# Editing a minibinder against an Lrp/AsnC family regulator

The target is an Lrp/AsnC family transcriptional regulator from Pseudomonadota.

Target sequence: MRSPVSAFDKEKDSIRQTRHKPAELDAIDRKILSALAEDAGRSYTELSEIVNLSAPAVHDRVKRLKRDGVIKGTVAVLDGCKLGRTLLTFLVIDTSSYQATRALLQFTSRKEVEELHTVAGDGCVFIKVRAADTESLENFLMEIQSLEGVRSVRSYIALSTFLERGPSPD

Starting binder sequence: MILEFPVRDRAQLREVLQAALELLRARREGDGARTERVIRRFERIHERFSEVDDPSQVVVLDLDAR

Folding the sequences together gives this model.
Amino acid sequence: MRSPVSAFDKEKDSIRQTRHKPAELDAIDRKILSALAEDAGRSYTELSEIVNLSAPAVHDRVKRLKRDGVIKGTVAVLDGCKLGRTLLTFLVIDTSSYQATRALLQFTSRKEVEELHTVAGDGCVFIKVRAADTESLENFLMEIQSLEGVRSVRSYIALSTFLERGPSPD
Amino acid sequence: MILEFPVRDRAQLREVLQAALELLRARREGDGARTERVIRRFERIHERFSEVDDPSQVVVLDLDAR
């Protein structure tokens, strides 16, 4: 079985552009998605009561939503502080080249990295990091600074978090 | 108040990060006296850090964040 990465030829790149088209969701789909976003452990029976459909009908809709990629997966939402990762930090990294920007993608494999985005057209990378202690954060920041083409790292230490959540289906 | 800490070397980075962790702990524990001491520590650190032309590392904190 091949990984999705093997599908990066020109024809498959065209298919990916088509996949960026917004999904066509009706009101029942959105209600199912809202209920699952609130609690993904809800059974098809529970969902059927919420949306007033049969359990098989809900099952068919959920299956389509997964196939179409609207539901990308199911995961536990974890508390970073209780896991000992108390240092939430947002990094804005200025790069001098496309090669430097791409080198930063290696950090998508680091467990302390929760988000990594390319932003702005001038080689700016945004990283959300949750570190366990100052030594690990220090080491991580020094690793980033050491990459050729990284011009600056701005580290915004989060002192309070009032809200973290994913996208709304509404 | 938002303060920027341009960092010249690894020792300065360590100093600012350690103070930041102490601030987080003091606030979490509701320890107002310790919080005030750490804020004064940040002010002294800020005064000692000379302005660096085009710094490679900057740590940013809002000392008034709630």

All structures and binding effects described here were predicted by computation, not measured in a laboratory.

## Leu21His/Asp62Asn

Predicted binding for Leu21His/Asp62Asn seemed level with the starting sequence, which remained the working design. In the binder's first helix, His21 kept leucine's contacts with target Leu87 and Thr134, reached Asp133 and hydrogen-bonded to Thr86. Residue 62, in the second strand, only grazed target Leu159 either way.

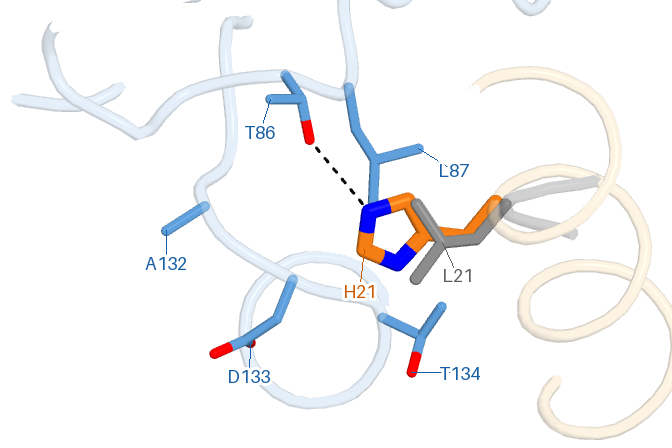
Leu21His near target Thr86, Leu87 and Thr134, with the old side chain gray, the new one orange and target residues blue. In every panel, a dashed line is a polar contact in that particular model; some don't hold up in repeat predictions, and the text doesn't count them.

## Leu17Gln/Leu23Trp

Benchmarked against the working design, Leu17Gln/Leu23Trp ranked far lower for predicted binding and could not be placed reliably. Both leucines belonged to the first helix, with Leu17 against target Thr134, Leu137 and Glu138, and Leu23 against Leu159. Added polarity at 17 or bulk at 23 may have spoiled the fit.

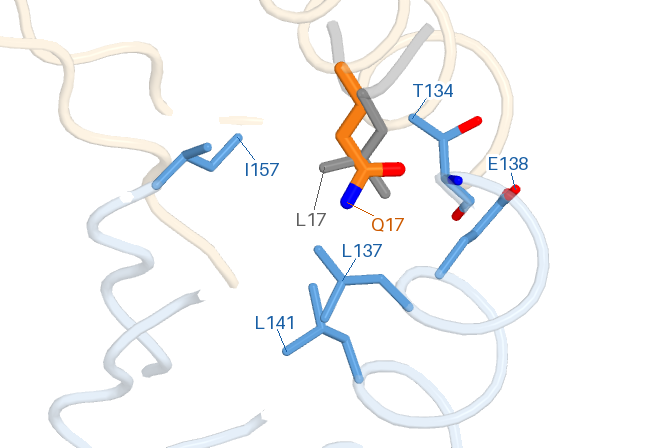
Leu17Gln near target Thr134, Leu137 and Glu138.

## Arg14Lys/Val60Ile

For modelled binding, Arg14Lys/Val60Ile was inconsequential. Lys14 still lay against target Glu138 but lacked arginine's salt bridge, which therefore looked dispensable. In the second strand, Ile60 kept the backbone hydrogen bonds to target Ser155 and Ile157 and the contact with Tyr156. It also reached Arg154, which binder Val58 stopped touching.

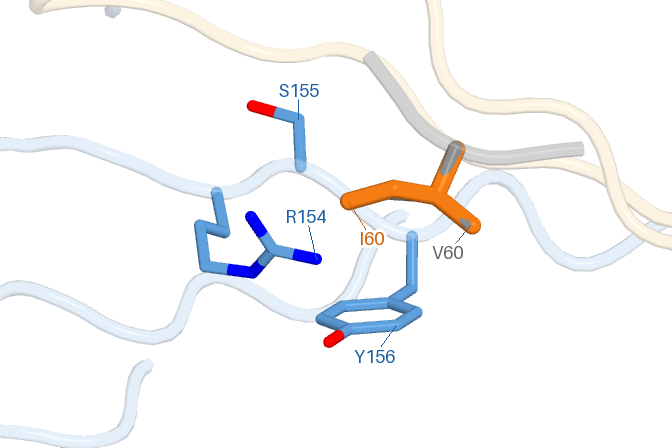
Val60Ile beside target Arg154, Ser155 and Tyr156.

## Arg25Leu/Val58Thr

Under Arg25Leu/Val58Thr, interaction with the target was predicted to be essentially unaffected. Helix position 25 made no lasting contact in either form. Thr58 lost valine's contact with target Arg154 but retained the backbone bonds to Val153 and Ser155, plausibly because threonine's branched shape also suits a strand.

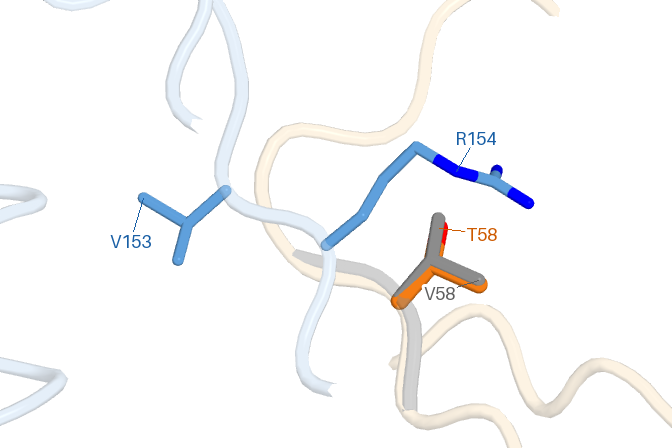
Val58Thr beside target Val153 and Arg154.

## Leu21Ile/Arg66Leu

Computed binding strength for Leu21Ile/Arg66Leu was lower than for the working design. Ile21 preserved the contacts with target Leu87 and Thr134. At the binder's tail, Leu66 lost Arg66's backbone hydrogen bond to target Ser160 and merely brushed Phe162, making it the likelier, though unproven, cause.

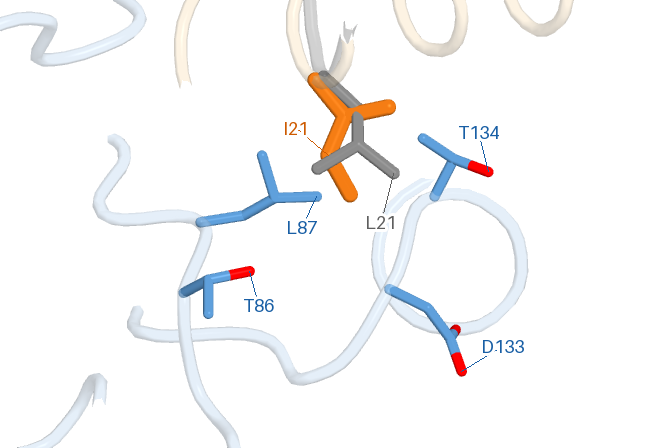
Leu21Ile near target Leu87 and Thr134.

## Arg28Tyr/Arg66Trp

Against the working design, Arg28Tyr/Arg66Trp ranked lower for predicted binding. Arg28, in the first helix, had only skimmed target Thr86, and neither new aromatic residue found a lasting contact. The bond to target Ser160 vanished again, hinting that arginine helped position the tail's backbone.

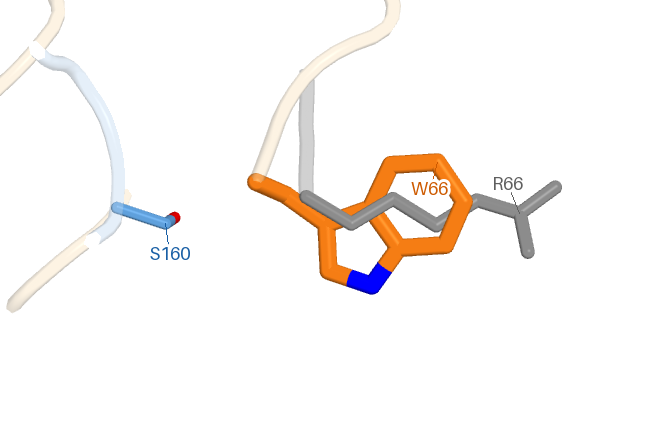
Arg66Trp near target Ser160.

## Leu13Asn/Arg66Glu

For predicted binding, Leu13Asn/Arg66Glu was very harmful, leaving no trustworthy model of the complex. Binder Leu13 had nestled against Glu138, Leu141 and Met142 on a target helix, a largely greasy site probably ill-suited to small, polar asparagine. The charge reversal at 66 may also have contributed.

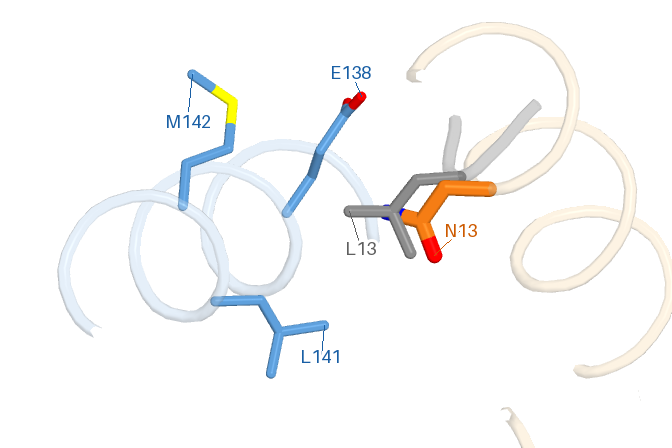
Leu13Asn near target Glu138, Leu141 and Met142.

## Leu21Met/Arg27His

With Leu21Met/Arg27His, the modelled interaction was about unchanged. Flexible Met21 held on to target Leu87 and Thr134 and added Asp133. Farther along the helix, His27 replaced arginine's faint touch on target Leu159 with a hydrogen bond to Ser160, and binder Leu24 reached Leu87. These extra contacts brought no evident gain.

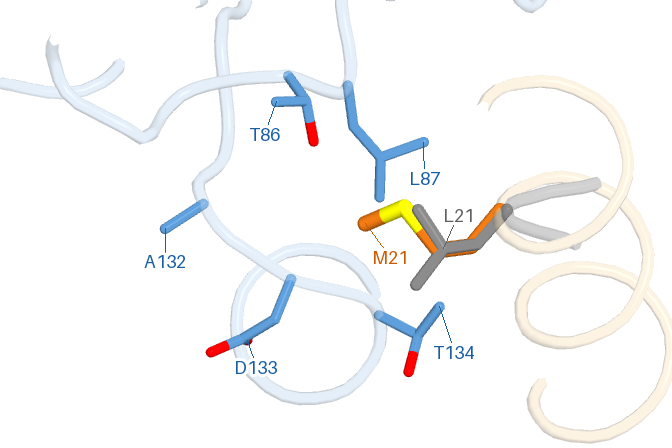
Leu21Met near target Leu87, Asp133 and Thr134.

## Val60Pro/Leu61Ile

Predicted binding for Val60Pro/Leu61Ile fell far below that of the working design. Pro60 still touched target Tyr156, but the backbone bonds to Ser155 and Ile157 were gone, and Ile61 lost leucine's hold on Ile157 and Leu159. Proline has no backbone NH to donate, so it probably disrupted the strand pairing.

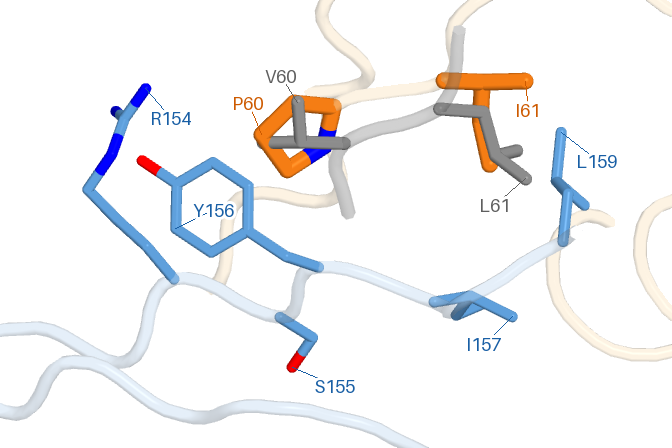
Val60Pro/Leu61Ile along target Ser155, Tyr156, Ile157 and Leu159.

## Glu4Asp/Leu61Met

Compared with the working design, Glu4Asp/Leu61Met ranked about equally for computed binding. In the first strand, the shorter Asp4 still formed a salt bridge with target Arg154. Met61 stayed against target Ile157, although both it and binder Leu23 lost contact with Leu159.

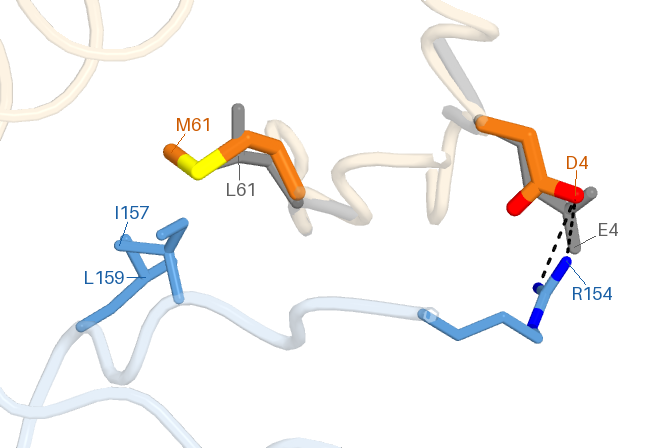
Glu4Asp/Leu61Met with target Arg154, Ile157 and Leu159.

## Leu13Trp/Gln18Arg

In the predictions, Leu13Trp/Gln18Arg was severely harmful to binding, and no dependable arrangement emerged. Gln18, in the first helix, had rested on target Thr134. Tryptophan may have been too large for Leu13's place beside target Leu141 and Met142, though this mutant alone could not separate the edits.

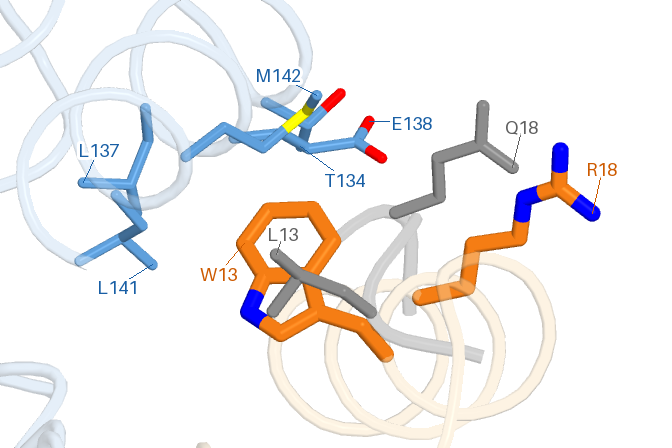
Leu13Trp/Gln18Arg near target Thr134, Leu141 and Met142.

## Leu24Ile/Val58Thr

Under Leu24Ile/Val58Thr, binding was expected to stay much the same. Ile24, in the first helix, offered target Leu159 a similar hydrophobic contact to leucine's. Thr58 again gave up target Arg154 while preserving its backbone pairing.

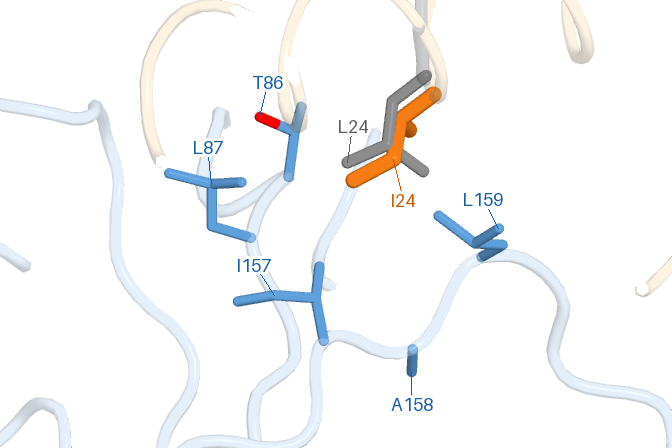
Leu24Ile near target Leu87 and Leu159.

## Leu17Phe/Pro55Gly

Modelled binding for Leu17Phe/Pro55Gly seemed weaker than for the working design. Phe17 kept target Thr134 and Leu137 and traded Glu138 for Leu141 and Ile157. Meanwhile, binder Arg10 and Leu13 lost Met142, and Arg10 no longer nestled against Glu138, suggesting that the ring shifted the helix. Gly55 may also have loosened a loop that had only grazed target Arg151 and Ser152.

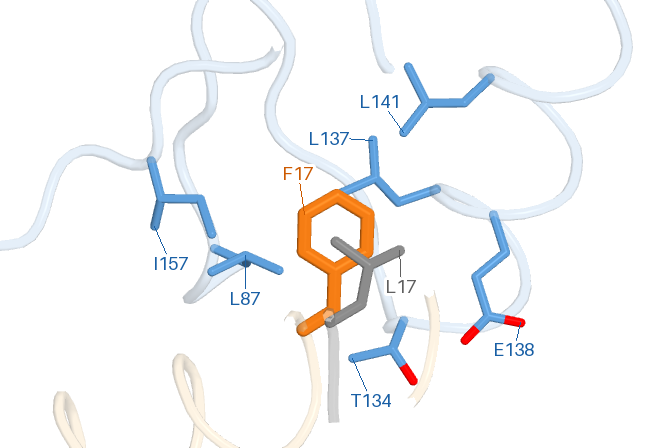
Leu17Phe among target Thr134, Leu137, Leu141 and Ile157.

## Arg14Met/Leu23Phe

Benchmarked against the working design, Arg14Met/Leu23Phe ranked far lower for predicted binding. Met14 touched target Thr134, Glu135 and Glu138 without a salt bridge, Phe23 stayed on Leu159, and binder Arg10 lost Met142. These contacts did not explain so large a drop. Since Lys14 had also lacked the bridge, losing the charge at 14 or adding a ring at 23 seemed likelier causes.

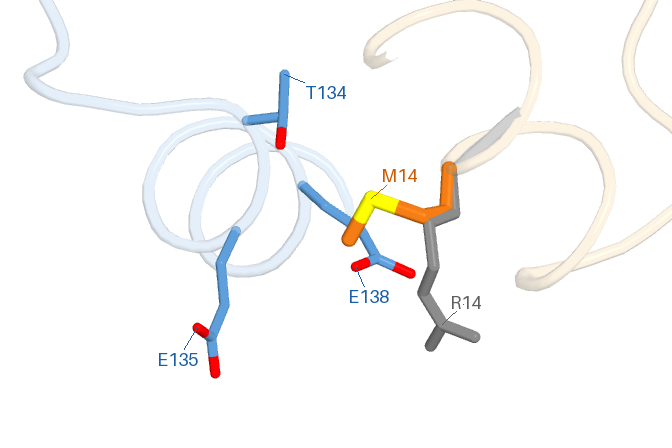
Arg14Met beside target Thr134, Glu135 and Glu138.

## Gln18Arg/Phe42Leu

For predicted binding, Gln18Arg/Phe42Leu was beneficial, and this mutant became the working design. Arg18 lay against target Thr134 as glutamine had, position 42 in the second helix had no lasting target contact before or after, and binder Ala20 lost Ile157. The contacts left the gain unexplained. Arginine's acceptance here did, however, point to Trp13 as the problem in Leu13Trp/Gln18Arg.

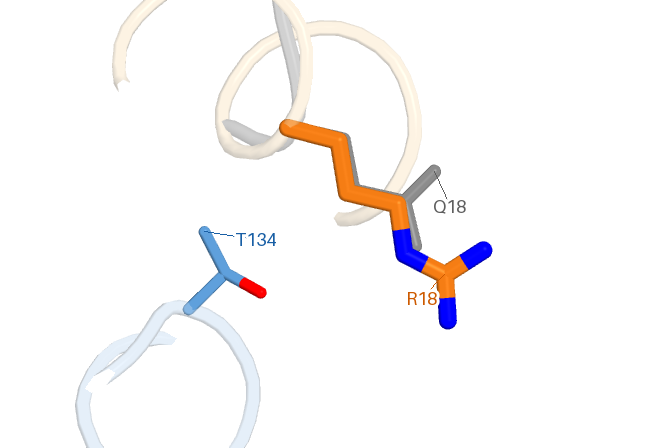
Gln18Arg beside target Thr134.

## Val52Ile/Leu61Ile

With Val52Ile/Leu61Ile, the computed interaction was about the same as for the new working design. Loop residue 52 stayed clear of the target, Ile61 maintained contact with target Ile157, and binder Ala20 regained it. This tolerance strengthened the case against proline in Val60Pro/Leu61Ile.

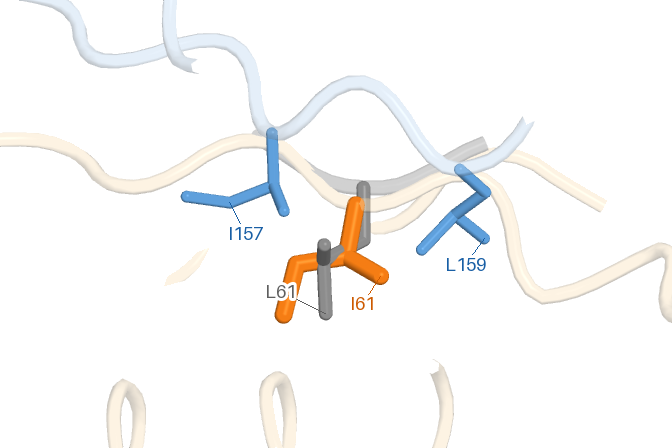
Leu61Ile near target Ile157 and Leu159.

## Leu24Ile/Asp62Ala

Predicted binding for Leu24Ile/Asp62Ala seemed level with the working design. Ile24 still met target Leu159, and Ala62 skimmed it as aspartate had, suggesting little need for that charge. Binder Ala20 regained target Ile157, while Gln57 lost its hydrogen bond to the backbone of target Leu141.

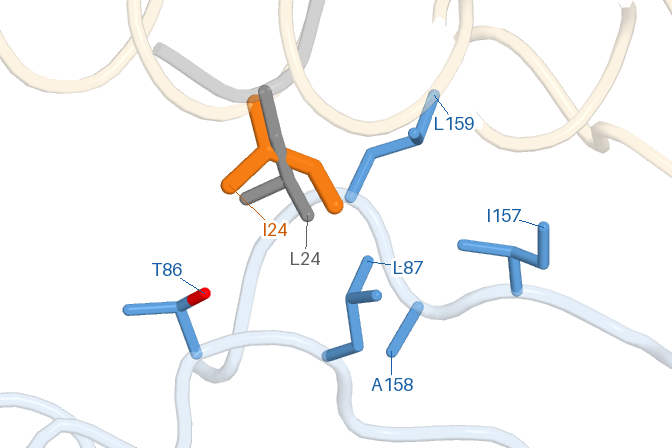
Leu24Ile near target Ile157 and Leu159.

## Leu24Trp/Ala65Gln

Set against the working design, Leu24Trp/Ala65Gln ranked higher for modelled binding and replaced it. Where leucine had met target Leu159, tryptophan's broad ring also covered Cys81 and Leu87. In the tail, Gln65 turned alanine's slight touch on target Ser160 into a hydrogen bond with its backbone. Either edit could have driven the gain, which came even though binder Leu17 and Arg18 lost Thr134.

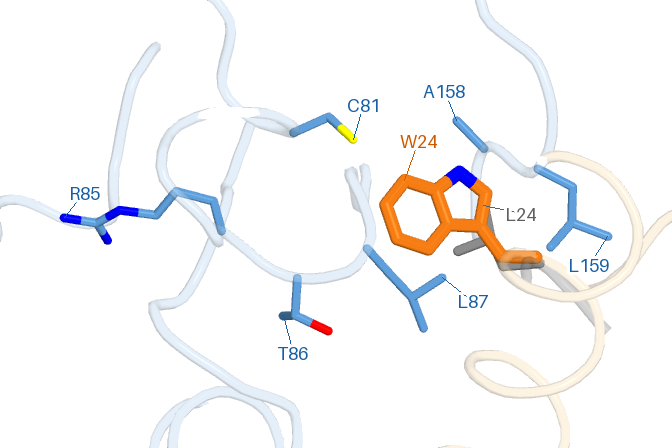
Leu24Trp among target Cys81, Leu87 and Leu159.

## Leu21His/Val58Thr

For computed binding, Leu21His/Val58Thr made little difference and was not kept. His21 again added a hydrogen bond to target Thr86, and Thr58 kept its backbone bonds while losing Arg154. Binder Leu17 and Arg18 recovered Thr134, Trp24 exchanged Leu87 for Thr86, and Leu61 lost Leu159, so gains and losses may have balanced.

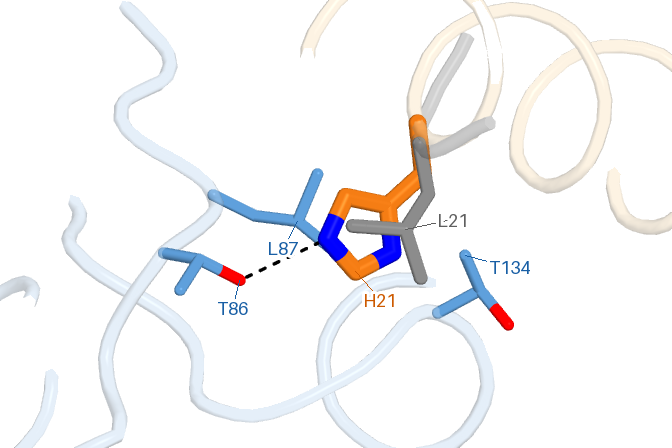
Leu21His near target Thr86, Leu87 and Thr134.

## The final design

The best design carried Gln18Arg/Leu24Trp/Phe42Leu/Ala65Gln. It ranked above the start for predicted binding, with a confidently modelled interface.

Final binder sequence: MILEFPVRDRAQLREVLRAALELWRARREGDGARTERVIRRLERIHERFSEVDDPSQVVVLDLDQR

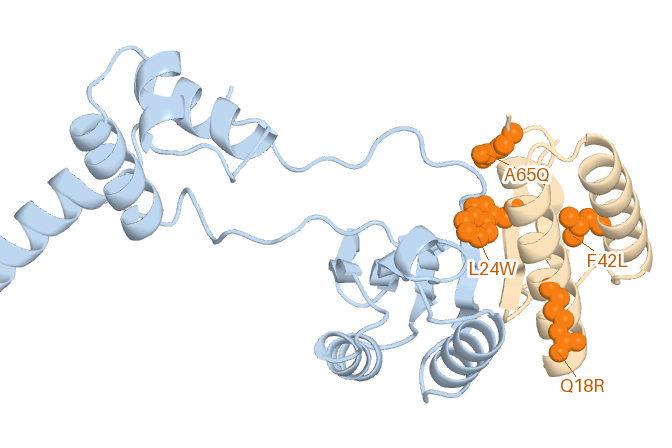
The final complex, with the target pale blue, the binder pale orange and side chains that differ from the start as orange spheres.

## What this target wants from a binder

The predictions favored a binder strand whose backbone, at positions 56, 58 and 60, paired with target Val153, Ser155 and Ile157. Branched side chains suited it (valine or threonine at 58, valine or isoleucine at 60), while proline at 60 looked worth avoiding. Alongside, binder Ser56 and Gln57 hydrogen-bonded to target Gln145, an acid at 4 met Arg154, and leucine, isoleucine or methionine at 61 covered Ile157.

On the binder's first helix, the predictions favored keeping leucine at 13 and 17, against the target's Leu137 to Met142 stretch, and at 23, against Leu159. Every mutant with a polar or aromatic replacement at these positions fared worse, though each carried a second edit. Binder Arg10 and a positive residue at 14 complemented target Glu138. Position 21 accepted histidine or methionine, and 24 had room for tryptophan across target Cys81, Leu87 and Leu159.

At the tail, the favored design held target Ser160 through Gln65 and the backbone of Arg66, and every mutant replacing that arginine ranked lower for predicted binding. The gains came in pairs, Arg18 with Leu42 and Trp24 with Gln65, so the predictions supported keeping each pair together.